# Editing a minibinder against a putative gamma-glutamylcyclotransferase

The target is a putative gamma-glutamylcyclotransferase from Euphyllophyta.

Target sequence: MSLKVNCGDTHNVFVYGSLLADEVVHVLLKRVPSTAPATLQHYHRFKIKDRVYPTILPVQNKKVTGRVLLDISGVELDILDEFEDVEYTRRDVEVSLMQNSEKLRVHAYVWSNPNDPNLYGEWDFEFTRMISSR

Starting binder: QSYKEILEILKEEIKKMKEKDLPRLFMIASQAQREADDPEEKEFLSELMEFIVPQMIKLRKERRAASSSSQ

Folding the sequences together gives this model.
Amino acid sequence: MSLKVNCGDTHNVFVYGSLLADEVVHVLLKRVPSTAPATLQHYHRFKIKDRVYPTILPVQNKKVTGRVLLDISGVELDILDEFEDVEYTRRDVEVSLMQNSEKLRVHAYVWSNPNDPNLYGEWDFEFTRMISSR
Amino acid sequence: QSYKEILEILKEEIKKMKEKDLPRLFMIASQAQREADDPEEKEFLSELMEFIVPQMIKLRKERRAASSSSQ
Repeated sequence: MSLKVNCGDTHNVFVYGSLLADEVVHVLLKRVPSTAPATLQHYHRFKIKDRVYPTILPVQNKKVTGRVLLDISGVELDILDEFEDVEYTRRDVEVSLMQNSEKLRVHAYVWSNPNDPNLYGEWDFEFTRMISSR
Repeated sequence: QSYKEILEILKEEIKKMKEKDLPRLFMIASQAQREADDPEEKEFLSELMEFIVPQMIKLRKERRAASSSSQ
């Protein structure tokens, strides 16, 4: 499948938490879009007290590894906005694609409260697997 | 006992759950679906997840409507 860019009609979304799981994406969008692994510089992926899902905020000299969901329609973006709700704010960010180091401007869901005391530590995918396997 | 019977029971329990508990259930179902080998189990878990999402959205909308009435 070739990547087809139509800047007027499609969106690209960097994801770093629950949407790393194809089964979650499929439940929401009824398809799994093409993806590309990517890194977001100067952000940190936090745990959220009493939540199993993470968030991100800008933090100097940190990075977040995740993936870009490619060629998301406006309708699909509205679905993702509703799923992320008001706890997250959609921001434009720049990521580096891991395959070729290409820079790409994408949407990302960033925590809406930059001073939230419930954010702590570092979230990783292995933490979620340990909880599920119990 | 079939997955269809279990699913209907779980749907009734999910309707009673508080908004804050649904994301945990959703993530547990997601991981279980990823790890399952049985196609019937995978379909059951997919249907469960598909039921949870609208319930979460419904409860969020109800919470926001209640908050906006104070203005």

Every structure and binding change here is computed, not measured, and reflects how a prediction model rates each variant's interface.

## E50F

What happens when binder E50 becomes phenylalanine? The candidate scores below the starting design, which remains the running best.

E50, on helix 3, lies against target V27 and forms a salt bridge with target K30. Phenylalanine cannot pair with that positive charge, a likely reason for the drop. The model cannot place this variant reliably, so its new contacts are unknown.

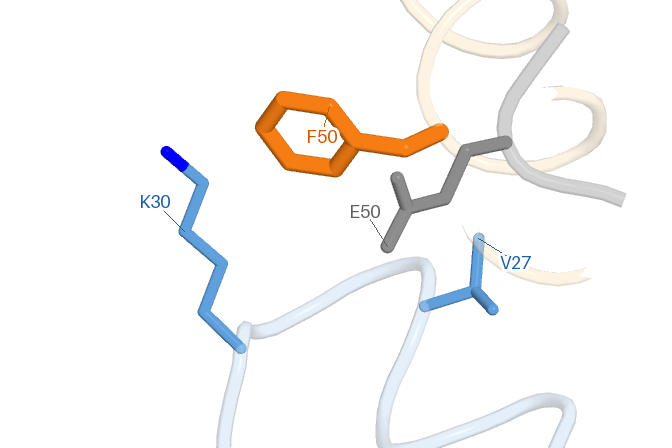
E50F beside target V27 and K30, with the old side chain in gray, the new one in orange and target residues in blue. Each close-up shows one of several predicted models, with close polar atoms joined by dashes; only those that persist from model to model count as bonds in the text.

## F26Y and K61R

How do F26Y and K61R fare together? The calculation strongly disfavors the pair, and neither is kept.

Binder F26, on helix 2, rests on target V24, while binder K61, on helix 3, pairs with target E82. Tyrosine may push a hydroxyl into a greasy spot, and arginine keeps the charge but changes its shape. With no trustworthy pose, neither edit can be singled out.

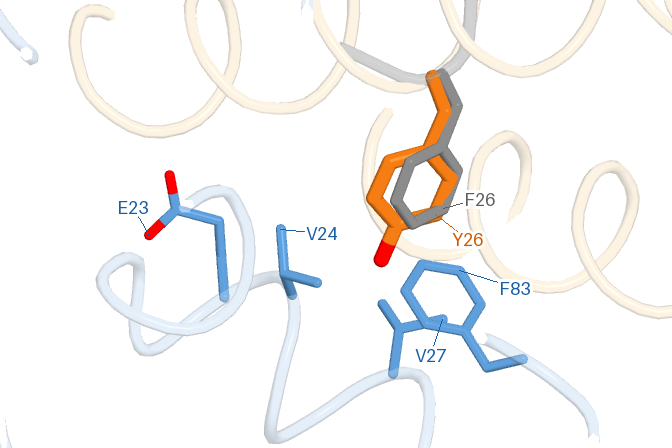
F26Y laid onto the earlier design's pose, with target E23, V24, V27 and F83.

## K4A and A32H

What about K4A on helix 1 with A32H on helix 2? This candidate scores above the start and becomes the running best.

Neither binder position touches the target consistently, before or after, so the contacts do not explain the gain. Both edits carry forward, their separate contributions unknown.

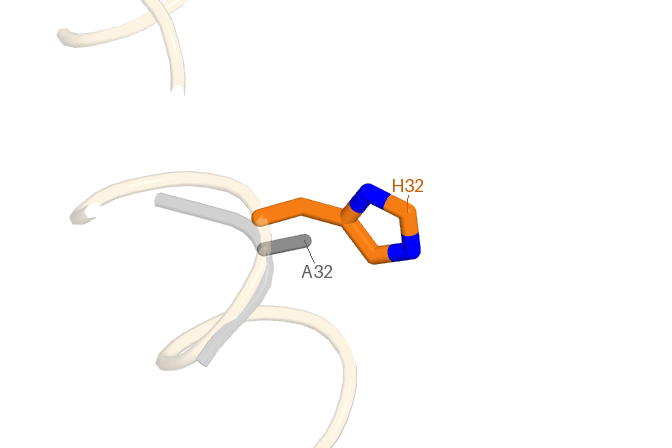
A32H, with no target residue close enough to draw.

## R60M

Can methionine stand in for binder R60? The modelled interaction gets much weaker, so arginine stays.

From helix 3, R60 donates a hydrogen bond to the backbone of target F83 and leans on target D85. Methionine is also long, but has neither a donor nor a positive charge for this acidic patch. The binder's placement becomes uncertain, suggesting that arginine helps anchor it.

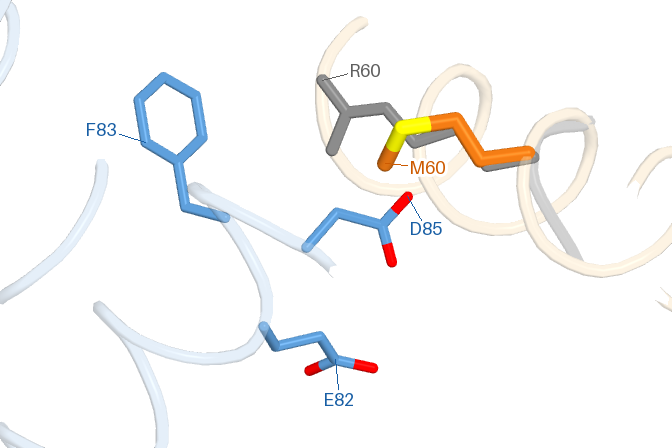
R60M laid onto the earlier design's pose, with target E82, F83 and D85.

## S30A

What does S30A do on helix 2? It is favored by the calculation and joins the running best.

Serine hydrogen-bonds to target E23, whereas alanine only grazes target E23 and V24. Nearby, binder M27 trades target V52 for V24 and M130, and binder Q33 reaches target E23. Binder E50 loses its contact with target V27. Removing the hydroxyl may let helix 2 settle against nonpolar surface, outweighing the lost bond.

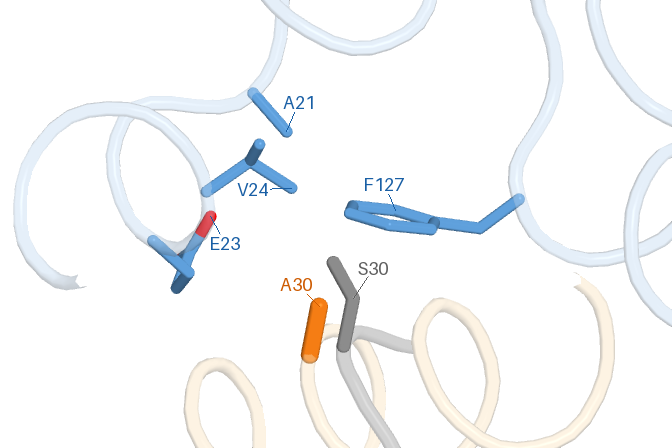
S30A with target A21, E23, V24 and F127.

## F26L

How does leucine compare with binder F26? The modelled interaction gets stronger, and F26L carries forward.

Leucine keeps the contact with target V24 and adds target F83, although binder M49 no longer meets V24. A branched aliphatic side chain seems to fit between these hydrophobic residues better than a flat ring.

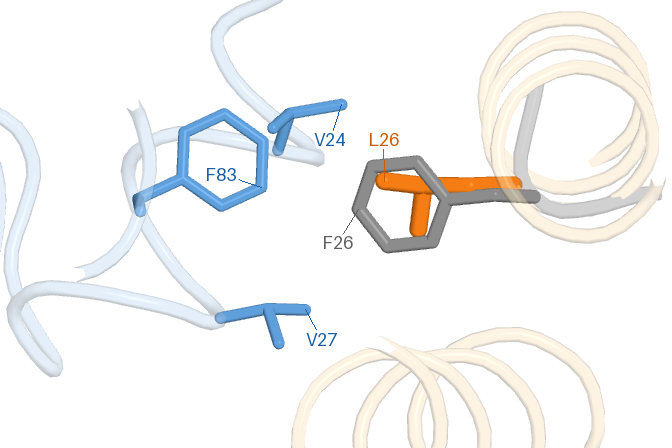
F26L with target V24, V27 and F83.

## Q31F and R34N

What comes of pairing Q31F and R34N on helix 2? The candidate scores far below the running best and is dropped.

Binder Q31 lies against target F127, while phenylalanine meets target I131 instead. At binder position 34, asparagine still touches target E23, but a hydrogen bond replaces arginine's salt bridge. Either change could be costly, and this candidate cannot separate them.

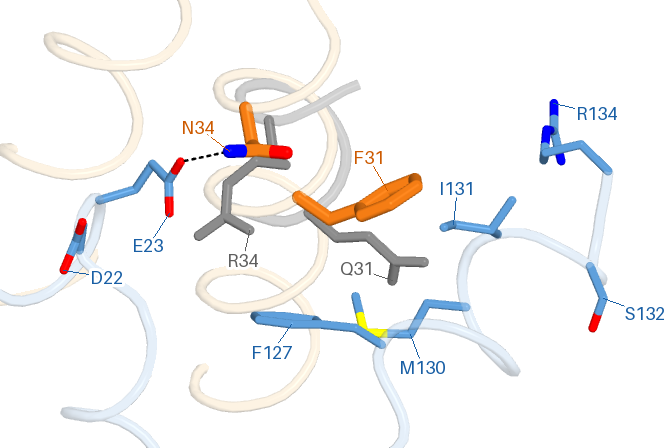
Q31F and R34N with target residues including E23, F127 and I131.

## P23K

Does lysine suit the place of binder P23 on helix 2? The calculation disfavors P23K, so proline remains.

Lysine keeps proline's contact with target Y53, adds target F83 and forms a salt bridge with target E84. Binder M56 and R60 also gain packing against F83. However, binder K61 and R64 lose their salt bridges to target E82 and D85, respectively, and binder E19 approaches the like-charged D85. Those costs may outweigh the local gains.

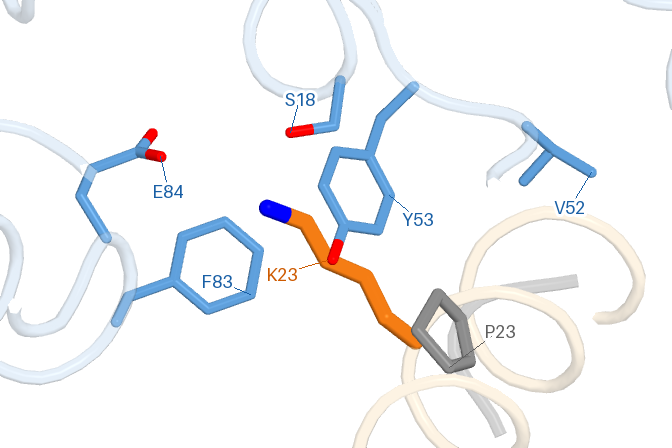
P23K with target S18, V52, Y53, F83 and E84.

## S46Y

What if binder S46, on helix 3, becomes tyrosine? S46Y scores above the running best and is adopted.

Serine only skims target V27. Tyrosine reaches far enough to lie against both H26 and V27 on the target, so its ring plausibly covers surface that the short side chain leaves unused.

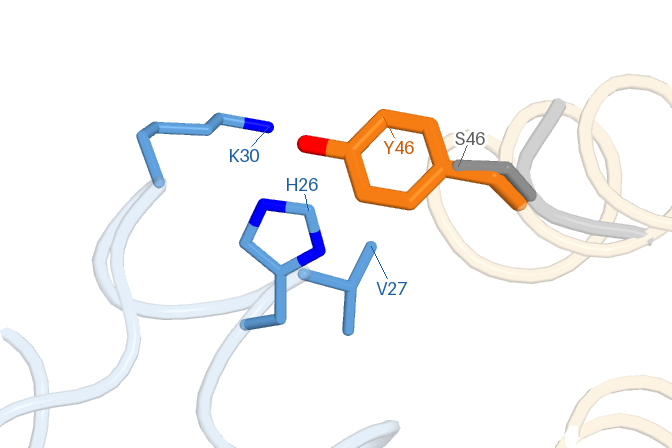
S46Y with target H26, V27 and K30.

## P23K with Y46 in place

How does P23K fare now that the binder carries Y46? The modelled interaction again gets weaker, and the edit is discarded.

Lysine once more adds target F83 and E84 to the Y53 contact. This time no salt bridge is lost, and binder R64 gains one with target E82, but binder M27 loses target F127. Binder E19 again nears target D85. That repulsion, or the loss of proline's backbone constraint, could explain both results, whereas broken salt bridges cannot.

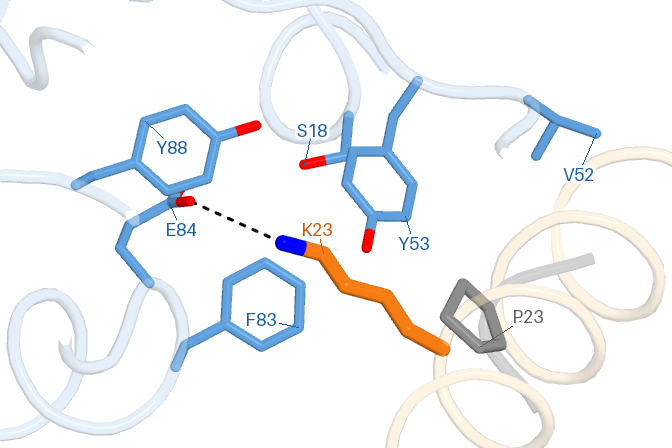
P23K with target residues including Y53, F83, E84 and Y88.

## A30F

Is there room for phenylalanine at binder position 30? A30F is heavily disfavored by the calculation, and alanine stays.

In the running best, A30 sits against target F127. The variant has no dependable pose to inspect, but where a methyl group already reaches the target, a ring probably forces the surfaces apart.

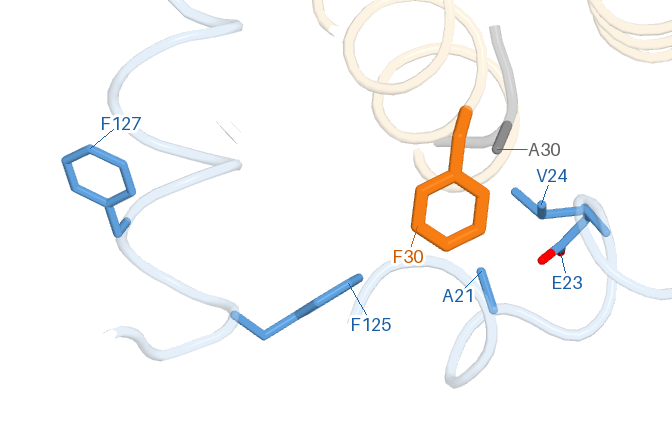
A30F with target A21, E23, V24, F125 and F127.

## Y46V

Can valine do the job of binder Y46? The candidate scores below the running best, which keeps tyrosine.

Valine loses target H26 and only brushes target V27, much as serine does. Binder M27 also loses target M130. Together, the three residues tried here suggest that reach matters and hydrophobicity alone is not enough.

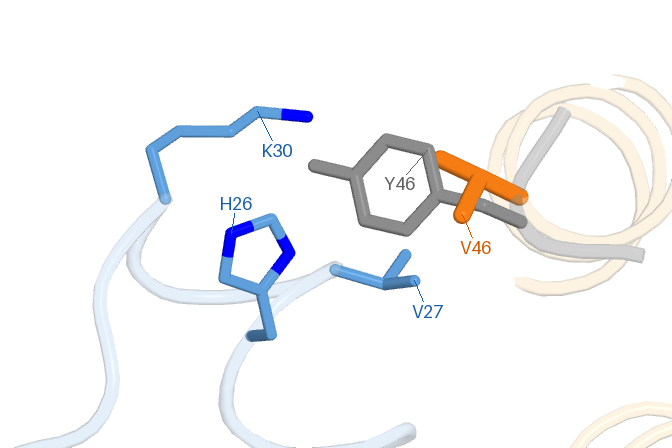
Y46V with target H26, V27 and K30.

## L25F

What is the effect of L25F on helix 2? It scores about level with the running best and is not adopted.

Neither leucine nor phenylalanine makes lasting contact with the target from this binder position, which fits the unchanged result.

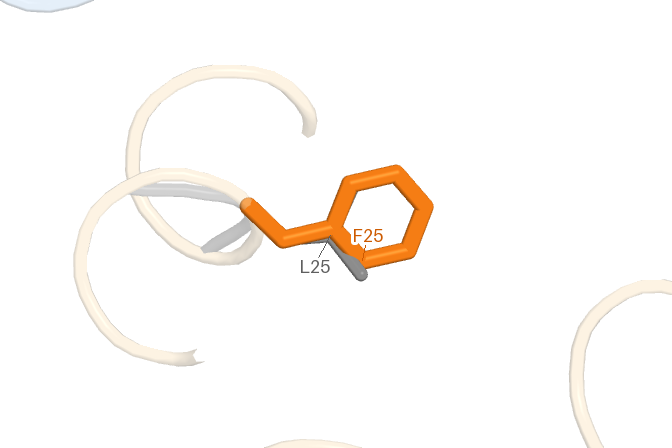
L25F, with no target residue near enough to show.

## R34H

How does histidine perform in place of binder R34? The modelled interaction is essentially unchanged, and arginine is retained.

Both side chains touch target E23 and F127, but histidine makes a hydrogen bond to E23 instead of a salt bridge. The charge pair therefore looks dispensable, and its loss alone is unlikely to explain the earlier drop with Q31F and R34N.

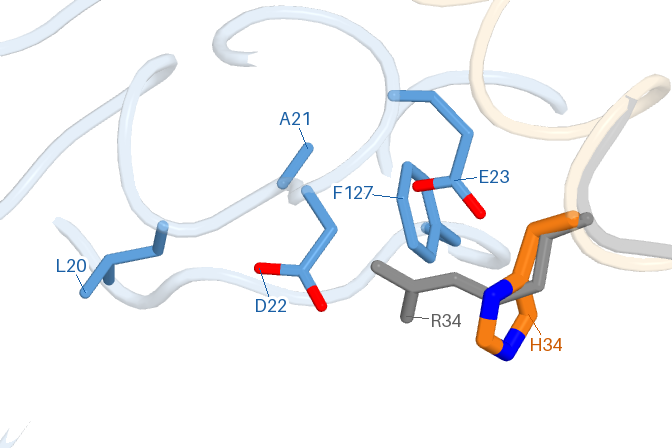
R34H with target L20, A21, D22, E23 and F127.

## L25F and I57A

What happens when L25F is combined with I57A on helix 3? The candidate scores about the same as the running best, and neither edit carries forward.

Binder F25 again has no stable target contact. Binder I57 rests against target E82, which alanine hardly reaches. Binder K61 also loses its salt bridge to E82, and binder E19 nears target D85. These changes seem tolerable here, which cautions against blaming that repulsion alone for the P23K results.

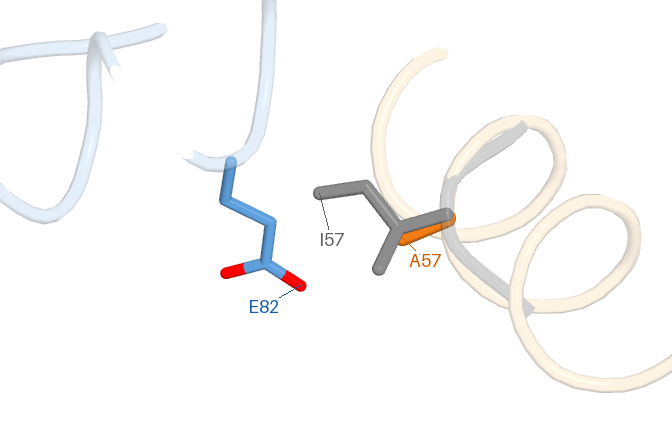
I57A with target E82.

## A30R

What does arginine do at binder position 30? With A30R the modelled interaction gets far weaker, and the running best stands.

Arginine could in principle pair with nearby target E23, but the model finds no convincing placement for the binder. Alanine's close fit against target F127 suggests a shortage of space, consistent with its scoring above serine, phenylalanine and arginine alike.

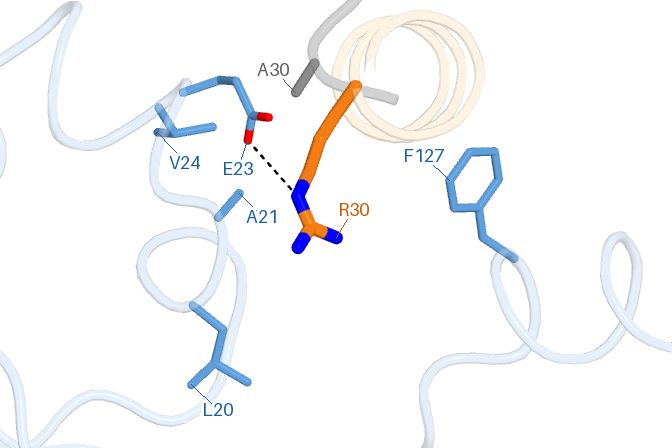
A30R with target L20, A21, E23, V24 and F127.

## The design with K4A, F26L, S30A, A32H and S46Y

The overall best is the candidate that adds S46Y to the earlier accepted edits. It scores far above the start, and its interface is predicted with confidence.

Final binder: QSYAEILEILKEEIKKMKEKDLPRLLMIAAQHQREADDPEEKEFLYELMEFIVPQMIKLRKERRAASSSSQ

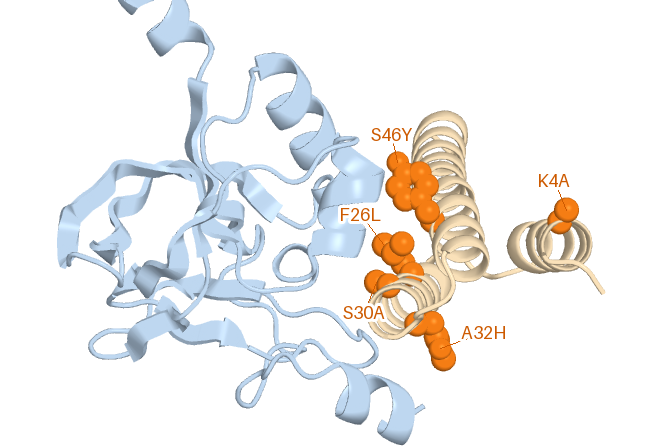
The whole final complex, with the target in pale blue, the binder in pale orange and side chains that differ from the start as orange spheres.

## What this target wants from a binder

The predictions favor a closely fitted nonpolar center on binder helix 2. Leucine at 26 meets target V24 and F83, and alanine at 30 sits against target F127. Binder M27, never edited, spans target S18, V24, F125, F127 and M130. At the edges, proline is preferred to lysine at binder position 23, beside target Y53, while arginine or histidine at 34 can meet target E23 and F127.

On helix 3, they favor a large aromatic side chain, tyrosine, at 46 to cover target H26 and V27. They also favor matching charges: glutamate at binder position 50 for target K30, and especially arginine at 60, which in the final model pairs with target D85 and hydrogen-bonds to the backbone of target E82 and F83. Binder K61 and R64 add salt bridges to the same acidic patch, though the K61 bridge appears less essential.

The calculations argue against bulk at binder position 30, a short side chain at 46, and hydrophobic replacements for the charges at 50 and 60. They also disfavor F26Y with K61R, and Q31F with R34N, each tested only as a pair.